Engineer: The target is a DUF3145 domain-containing protein from Mycetocola.

Target sequence: MVFIHSAPRAFRAHIEWAVGGVIGHALGLDWSEQPVQRGALRAEFSWTAPPGTGARLATALHAWDQMRFEVTEDAAAGLDGHRWMYTPDQGMHSAQTDTGGNVVVSENRVRLALAEAIDQPHQLHERMEQLLGTSWDLELDVFRGASEAGPVTWLHRVG

Starting minibinder: GLEALKRRLRRLKTRLEEAKYLYEQFQIQLVQLPQQFPKDSPTYIEKHAAAIDAMKYLKRRKKTLRVQIAEVEKMVKEEEERLNS

Here is the predicted structure of the unmutated complex.
């Protein structure tokens, strides 16, 4: 599944061609206005293709200026799930996901974050949030909610 | 703080270099396009117009970034002078 939360209108055709090149056929996306960001568009789509297509899609989408997107491959049949998130402020986040869609952080990545924070322990919380993708989710949540008329429950929990 | 301003300045400069790179890639695409498609073909017309639109956006983007860089450079200089006085 791909969610393009924000893309400049000027790149619409280029994005469709890049994504179509990865999927192997011409693709027209159903673009709509992104109310949160003037002049930006949003779209979403799913695909049926071999494992590893998600990484190629994330790479193709990463090439464009001022993109905000996420790509998910669900865990299936002996294969790990994966999630990519990109924002201009944070860059790319990628992680394995379990069958429930939870981010999986390897022991080695946790140990590295502890080692890097040894002289600056106040940074450990931020480093853990980076591993979990929290900063990406916080930025993307503004864009995820902007087109929805109605999840009142969503709005109450943000406040 | 001064370090936050310096980080913002570095990020803006990186964004400007990325915009310059993309602009150059579209210039290259426009040079290569007539070698791939006849100029009167629907595909050529569509790809040419799309590349021109992207370059117009990037030109405005680079201009905005240069203004923002100049503003943040001034803020860094003023903060450095304040801390050193």
């Amino acid at each position: 599944m791909v969610f393009i939360h924000s893309a400049p209108r000027a790149f619409r055709a280029h994005i469709e061609w890049a994504v179509g090149g990865v999927i192997g056929h011409a693709l027209g996306l159903d673009w709509s206005e992104q109310p949160v960001q003037r002049g930006a568009l949003r779209a979403e789509f799913s695909w049926t293709a071999p494992p590893g297509t998600g990484a190629r899609l994330a790479t193709a989408l990463h090439a464009w200026d001022q993109m905000r997107f996420e790509v998910t491959e669900d865990a299936a049949a002996g294969l790990d799930g994966h999630r990519w998130m990109y924002t201009p402020d944070q860059g790319m986040h990628s992680a394995q996901t379990d069958t429930g869609g939870n981010v999986v952080v390897s022991e080695n990545r946790v140990r590295l974050a502890l080692a890097e924070a040894i002289d600056q322990p106040h940074q450990l919380h931020e480093r853990m949030e980076q591993l979990l993708g929290t900063s990406w989710d916080l930025e993307l949540d503004v864009f995820r909610g902007a087109s929805e008329a109605g999840p009142v429950t969503w709005l109450h929990r943000v406040g | 703080g001064l370090e936050a301003l310096k980080r913002r300045l570095r990020r803006l400069k990186t964004r400007l270099e990325e915009a310059k790179y993309l602009y150059e890639q579209f210039q290259i695409q426009l040079v290569q396009l007539p070698q791939q498609f006849p100029k009167d073909s629907p595909t050529y017309i569509e790809k040419h117009a799309a590349a021109i639109d992207a370059m117009k956006y990037l030109k405005r983007r680079k201009k905005t970034l240069r203004v923002q860089i100049a503003e943040v450079e001034k803020m860094v200089k003023e903060e450095e002078e304040r801390l050193n006085s």

Analyst: The structures and binding effects discussed here are all computed predictions, not experimental measurements.

Engineer: Binder Glu18, in the first helix, has no steady contact with the target. Does E18N strengthen binding?

Analyst: Yes, it is predicted to strengthen binding, and this variant becomes the parent. Asn18 only grazes target Asp65, while binder Arg15 gains a salt bridge to target Asp89. Removing a negative charge near Asp65 may relieve repulsion.

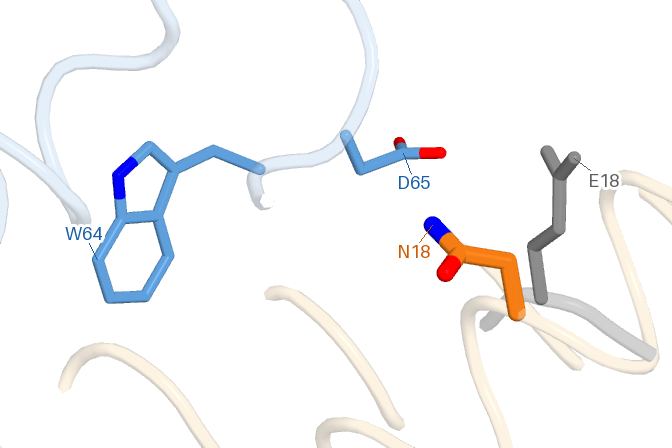
E18N near target Trp64 and Asp65, with the old side chain gray, the new one orange and target residues blue. Here and below, any dashes link polar atoms that lie close in one sampled model; the text goes by what most predictions agree on, which may be fewer bonds.

Engineer: In the binder's second helix, Lys47 rests on target Trp17, and Ala51 brushes target His14. Binder Ala50 touches both, with a backbone hydrogen bond to His14. Do K47R, A50E and A51L together make a better, worse or equivalent binder?

Analyst: A far worse binder in the prediction, so the parent stays. No reliable bound arrangement emerges. Glutamate may not fit where Ala50 sits so close to the target, but no single edit can be blamed.

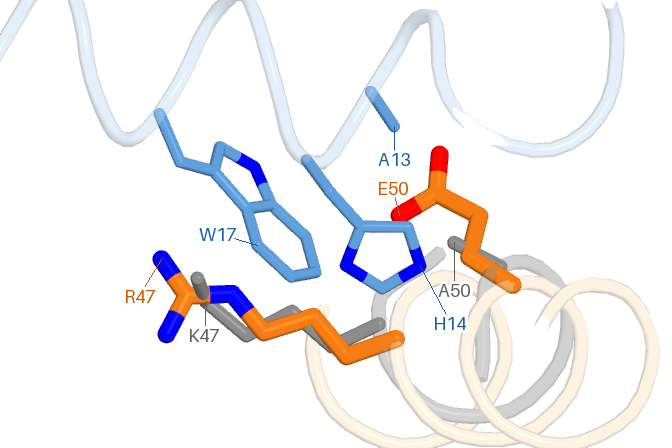
A50E and K47R beside target Ala13, His14 and Trp17.

Engineer: Binder Arg61, in the second helix, lies against target Asp65 and Gln66, with a salt bridge to the former and a hydrogen bond to the latter. Is R61N likely to harm binding?

Analyst: No, it is predicted to help, and it is carried forward. Asn61 keeps the Gln66 contacts. Binder Asn18 now hydrogen bonds to Asp65, and binder Arg11 to target Tyr86 and the Pro88 backbone. Binder Tyr57 loses its bond to Asp65, and binder Phe26 leaves target Phe11. The shorter side chain may let the first helix settle more favorably.

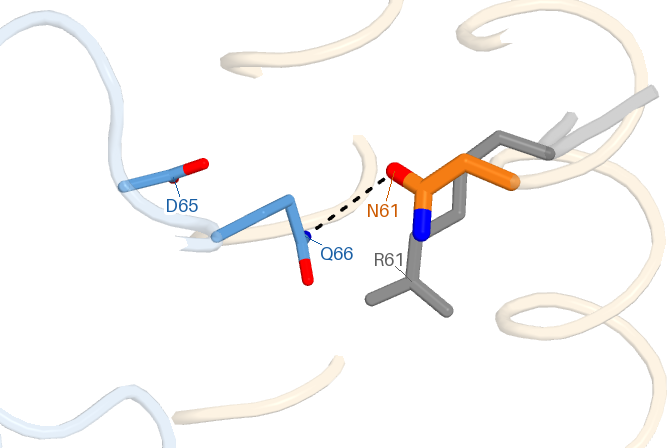
R61N with target Asp65 and Gln66.

Engineer: R11Q replaces that first-helix arginine bonded to target Tyr86 and Pro88. Is binding enhanced?

Analyst: No, predicted binding is greatly diminished. Gln11 makes no lasting contact, binder Arg15 stops packing against Pro88, and binder Asn18 lets go of target Asp65. Glutamine probably lacks the reach or charge to secure this end of the interface.

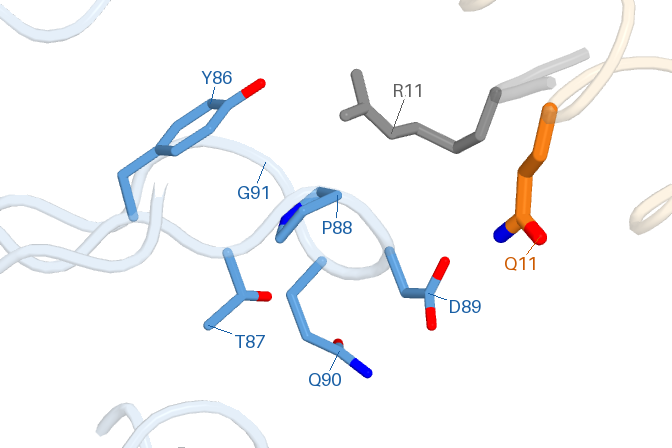
R11Q alongside target residues Tyr86 through Gly91.

Engineer: Back in the parent, binder Arg11 has those same bonds. Binder Arg15, a turn along, hydrogen bonds to target Gln66, leans on Pro88 and pairs with Asp89. Does R11I with R15K strengthen binding?

Analyst: No, modelled binding gets much weaker. Lys15 retains the Pro88 and Asp89 contacts, but neither it nor binder Asn61 bonds to Gln66, and Ile11 finds no steady partner. Given R11Q, losing Arg11 could be enough, though this pair doesn't separate the effects.

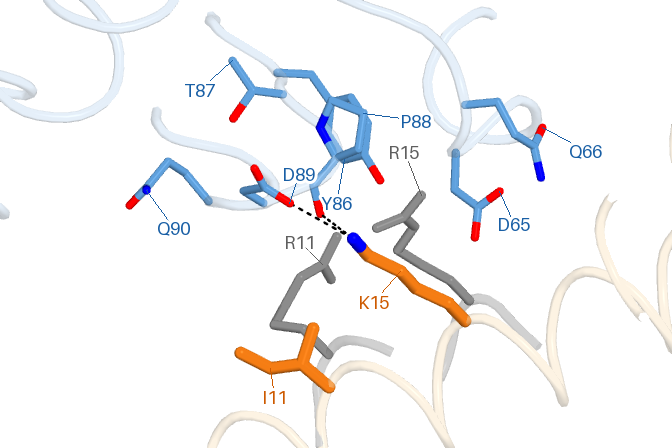
R11I and R15K with target Asp65, Gln66 and Tyr86 through Gln90.

Engineer: Binder Phe26, in the first helix, sits against target His14 and Trp64. How does F26T rate: better, worse or equivalent?

Analyst: It is predicted to be a much worse binder. Thr26 holds no steady contact, and binder Asn61 loses its hydrogen bond to target Gln66. A small polar side chain probably cannot fill the space beside those target rings.

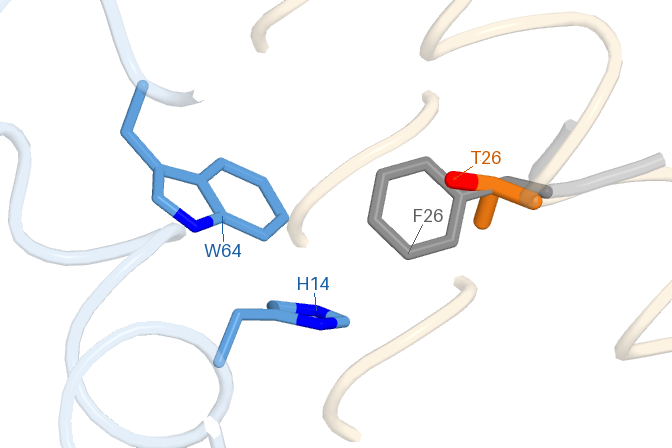
F26T next to target His14 and Trp64.

Engineer: Binder Ala54, in the second helix, touches target Phe11. Is A54R likely to be harmful?

Analyst: Yes, it is expected to be very harmful, and the binder can no longer be placed with confidence. Burying a charge against an aromatic surface likely costs hydration that nothing there replaces.

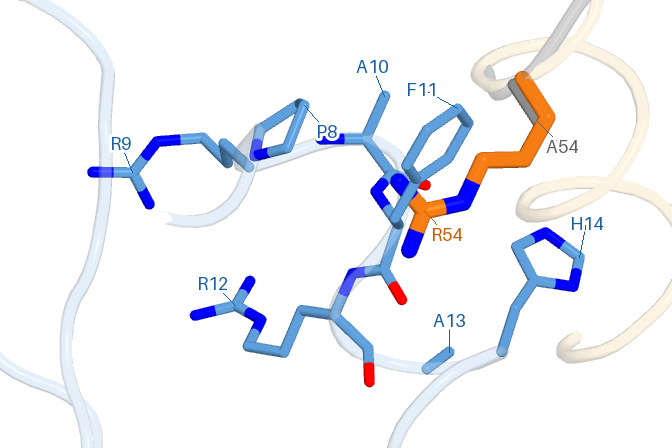
A54R laid onto the parent's pose, with target residues Pro8 through His14.

Engineer: Binder Asn61 touches target Gln66 and hydrogen bonds to it. Is binding enhanced by N61Y?

Analyst: No, computed binding is diminished, so Asn61 stays. Tyr61 makes the same kinds of contact with Gln66, which leaves the drop unexplained. Since asparagine also outperforms arginine, a compact side chain may suit this spot.

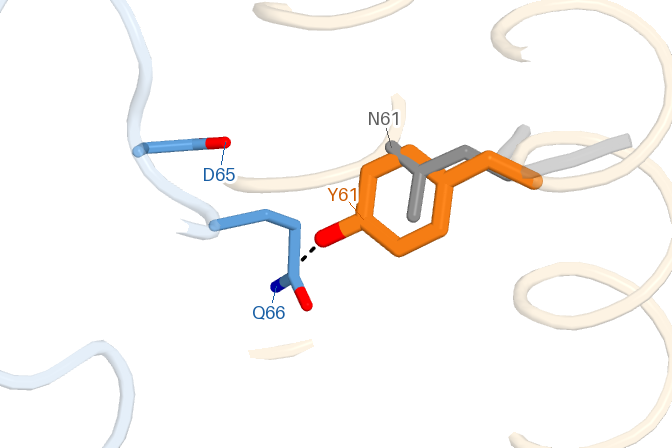
N61Y beside target Asp65 and Gln66.

Engineer: Binder Lys47 lies along target Trp17. Does K47F strengthen binding?

Analyst: No, predicted binding stays about the same, and the parent is kept. Phe47 meets target Ala13, His14 and Trp17, binder Gln29 bonds to His14, and binder Phe26 regains target Phe11. However, binder Asn18 loses target Asp65, and binder Glu46 loses Trp17. The gains and losses may cancel.

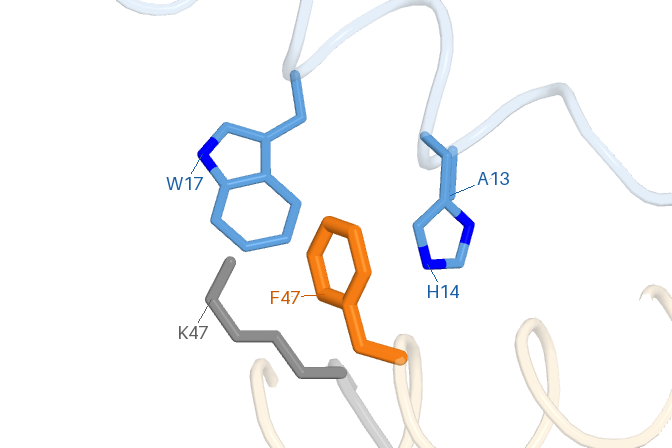
K47F with target Ala13, His14 and Trp17.

Engineer: Binder Leu22, Lys47 and Leu58 contact target Trp64, Trp17 and Phe11, respectively. Is the variant with L22F, K47D and L58V better, worse or equivalent?

Analyst: A far worse binder by prediction, with no trustworthy complex to inspect. Phenylalanine might crowd Trp64, aspartate offers little nonpolar surface to Trp17, and valine might fall short of Phe11. Any of these could contribute.

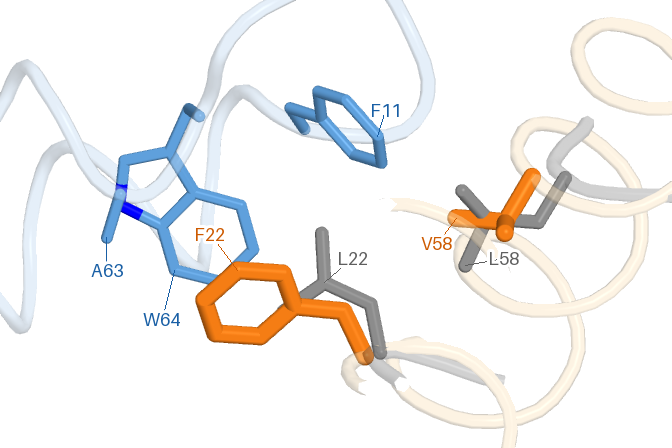
L22F and L58V laid onto the parent's pose, near target Phe11, Ala63 and Trp64.

Engineer: Binder Arg7 just reaches target Glu126, and binder Asp53 grazes target Ala10. Binder Arg15 still engages target Gln66, Pro88 and Asp89. Is combining R7F, R15Q and D53E likely to be harmful?

Analyst: No, it is predicted to be beneficial, and all three edits enter the parent. Gln15 hydrogen bonds to Gln66 and the Pro88 backbone, while binder Asn61 loses its Gln66 bond. Phe7 only skims target Asp89 and Gln90, and Glu53 skims Ala10. The credit can't be divided, but the salt bridge from position 15 appears dispensable.

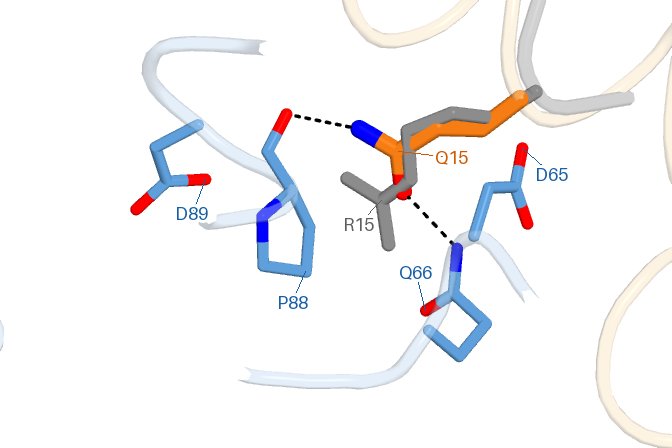
R15Q among target Asp65, Gln66, Pro88 and Asp89.

Engineer: Binder Glu81, late in the second helix, has no regular target contact. Is binding enhanced by E81A?

Analyst: No, modelled binding is essentially unaltered, and the edit is not kept. Ala81 has no partner either, so the position is probably too remote to matter.

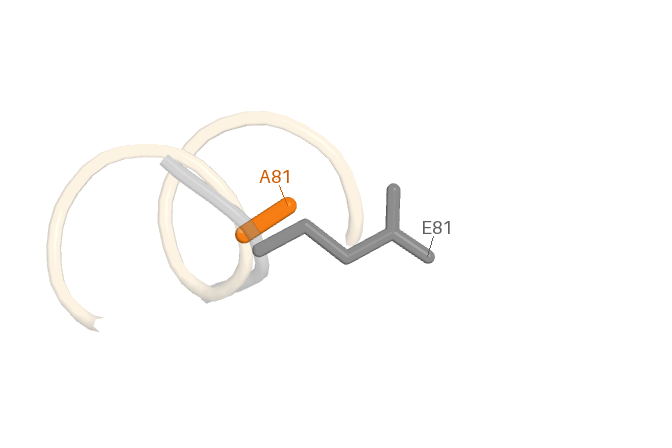
E81A, with no target residue near enough to draw.

Engineer: Binder Arg11 bonds to target Tyr86 and the Pro88 backbone, and binder Ala51 lightly touches target His14. Does R11S with A51L strengthen binding?

Analyst: No, binding is predicted to weaken. Ser11 bonds to target Asp89, and Leu51 presses on His14. Binder Gln15 adds contacts with Pro88 and Asp89, and binder Leu22 with target Phe11. Yet the Arg11 bonds disappear, as does binder Asn18's hold on target Asp65 and the Ala63 backbone. Those losses resemble R11Q and may outweigh the gains, though A51L's share is unknown.

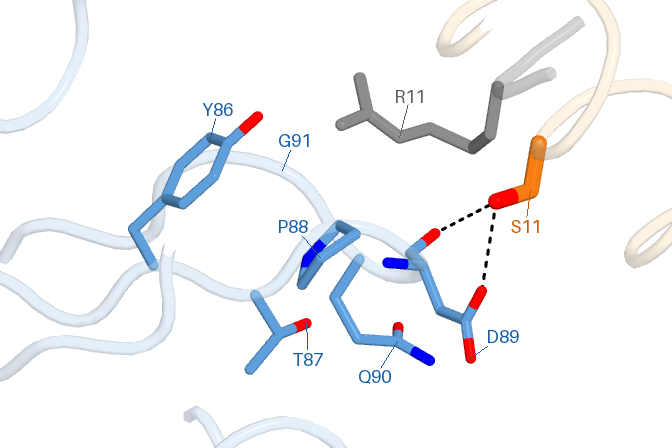
R11S beside target residues Tyr86 through Gly91.

Engineer: Binder Ala54 still rests on target Phe11. Does A54N give a better, worse or equivalent binder?

Analyst: A much worse binder is predicted, without a dependable bound structure. The amide may be stranded against Phe11 with no hydrogen bond partner, a polarity problem like the one suggested for arginine.

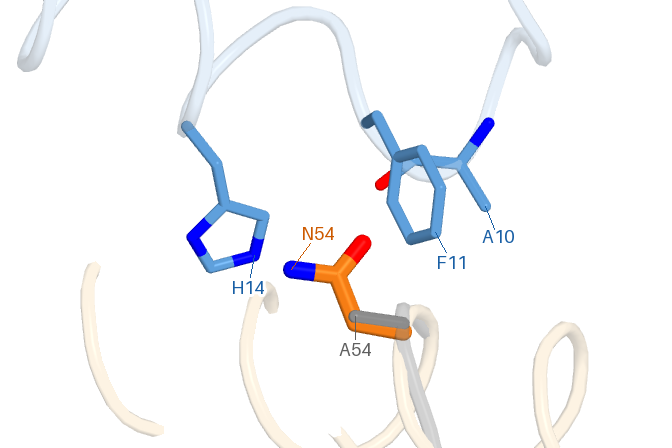
A54N laid onto the parent's pose, with target Ala10, Phe11 and His14.

Engineer: Binder Gln15 bonds to target Gln66 and the Pro88 backbone, and binder Ala54 meets target Phe11. Is Q15H with A54L likely to harm binding?

Analyst: No, the pair is predicted to help, and it is kept. His15 preserves both bonds, adds one to target Asp65, and nestles against Asp65 and Pro88. Leu54 reaches target Phe11, His14 and Trp64, although binder Leu58 comes off Phe11 and binder Asn61 off Gln66. Either edit could drive the gain. Position 54 seems to have room for a larger side chain if it is nonpolar.

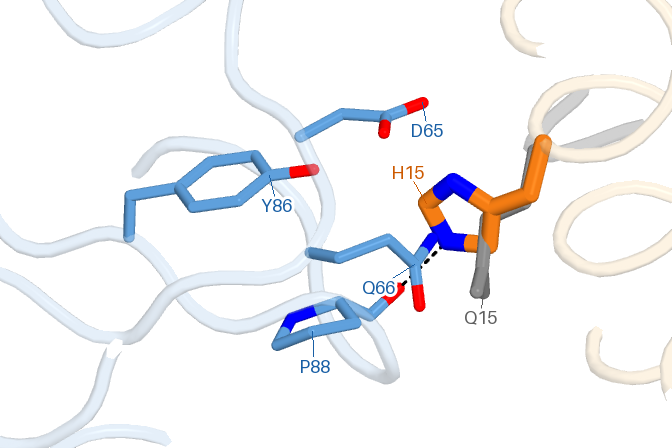
Q15H with target Asp65, Gln66, Tyr86 and Pro88.

Engineer: Which design is best overall?

Analyst: That last variant, which differs from the start by R7F, R15H, E18N, D53E, A54L and R61N. It is predicted to bind far better than the starting design, and its interface is modelled with confidence.

Final sequence: GLEALKFRLRRLKTHLENAKYLYEQFQIQLVQLPQQFPKDSPTYIEKHAAAIELMKYLKRNKKTLRVQIAEVEKMVKEEEERLNS

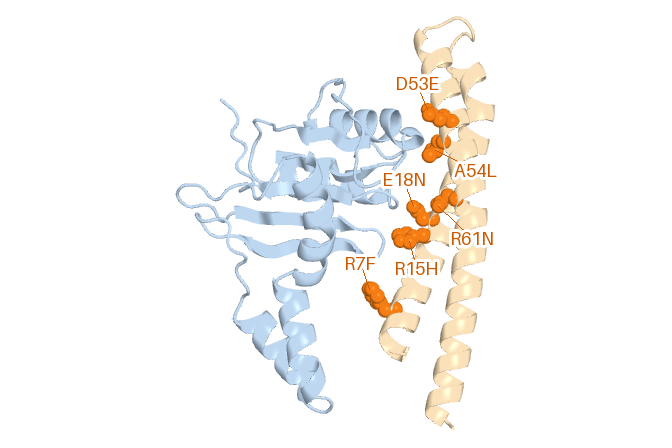
The final complex, with the target pale blue, the binder pale orange and side chains that differ from the start as orange spheres.

Engineer: What does this target want from a binder?

Analyst: The predictions favor hydrogen bonds to its loops and nonpolar packing against its aromatic residues. On the loop side, they favor a long arginine at binder position 11 for target Tyr86 and the Pro88 backbone. Position 15 suits a hydrogen bonding side chain such as histidine, which links target Asp65, Gln66 and Pro88. Neutral asparagine is preferred to glutamate at 18, beside Asp65, and to bulkier arginine or tyrosine at 61.

On the aromatic side, the favored design covers target Phe11, His14 and Trp64 with binder Leu22, Phe26 and Leu54. Binder Tyr57 spreads over target Pro8, Ala10, Phe11 and Gln66. The binder's small Ala50 bonds to His14 through its backbone and joins Glu46 and Lys47 against target Trp17.

The predictions argue against replacing binder Arg11 with shorter side chains, trading the Phe26 ring for a small polar group, or putting a polar or charged residue at 54. Extra packing in one region brings no predicted gain in the variants that also lose Asn18's hold on target Asp65.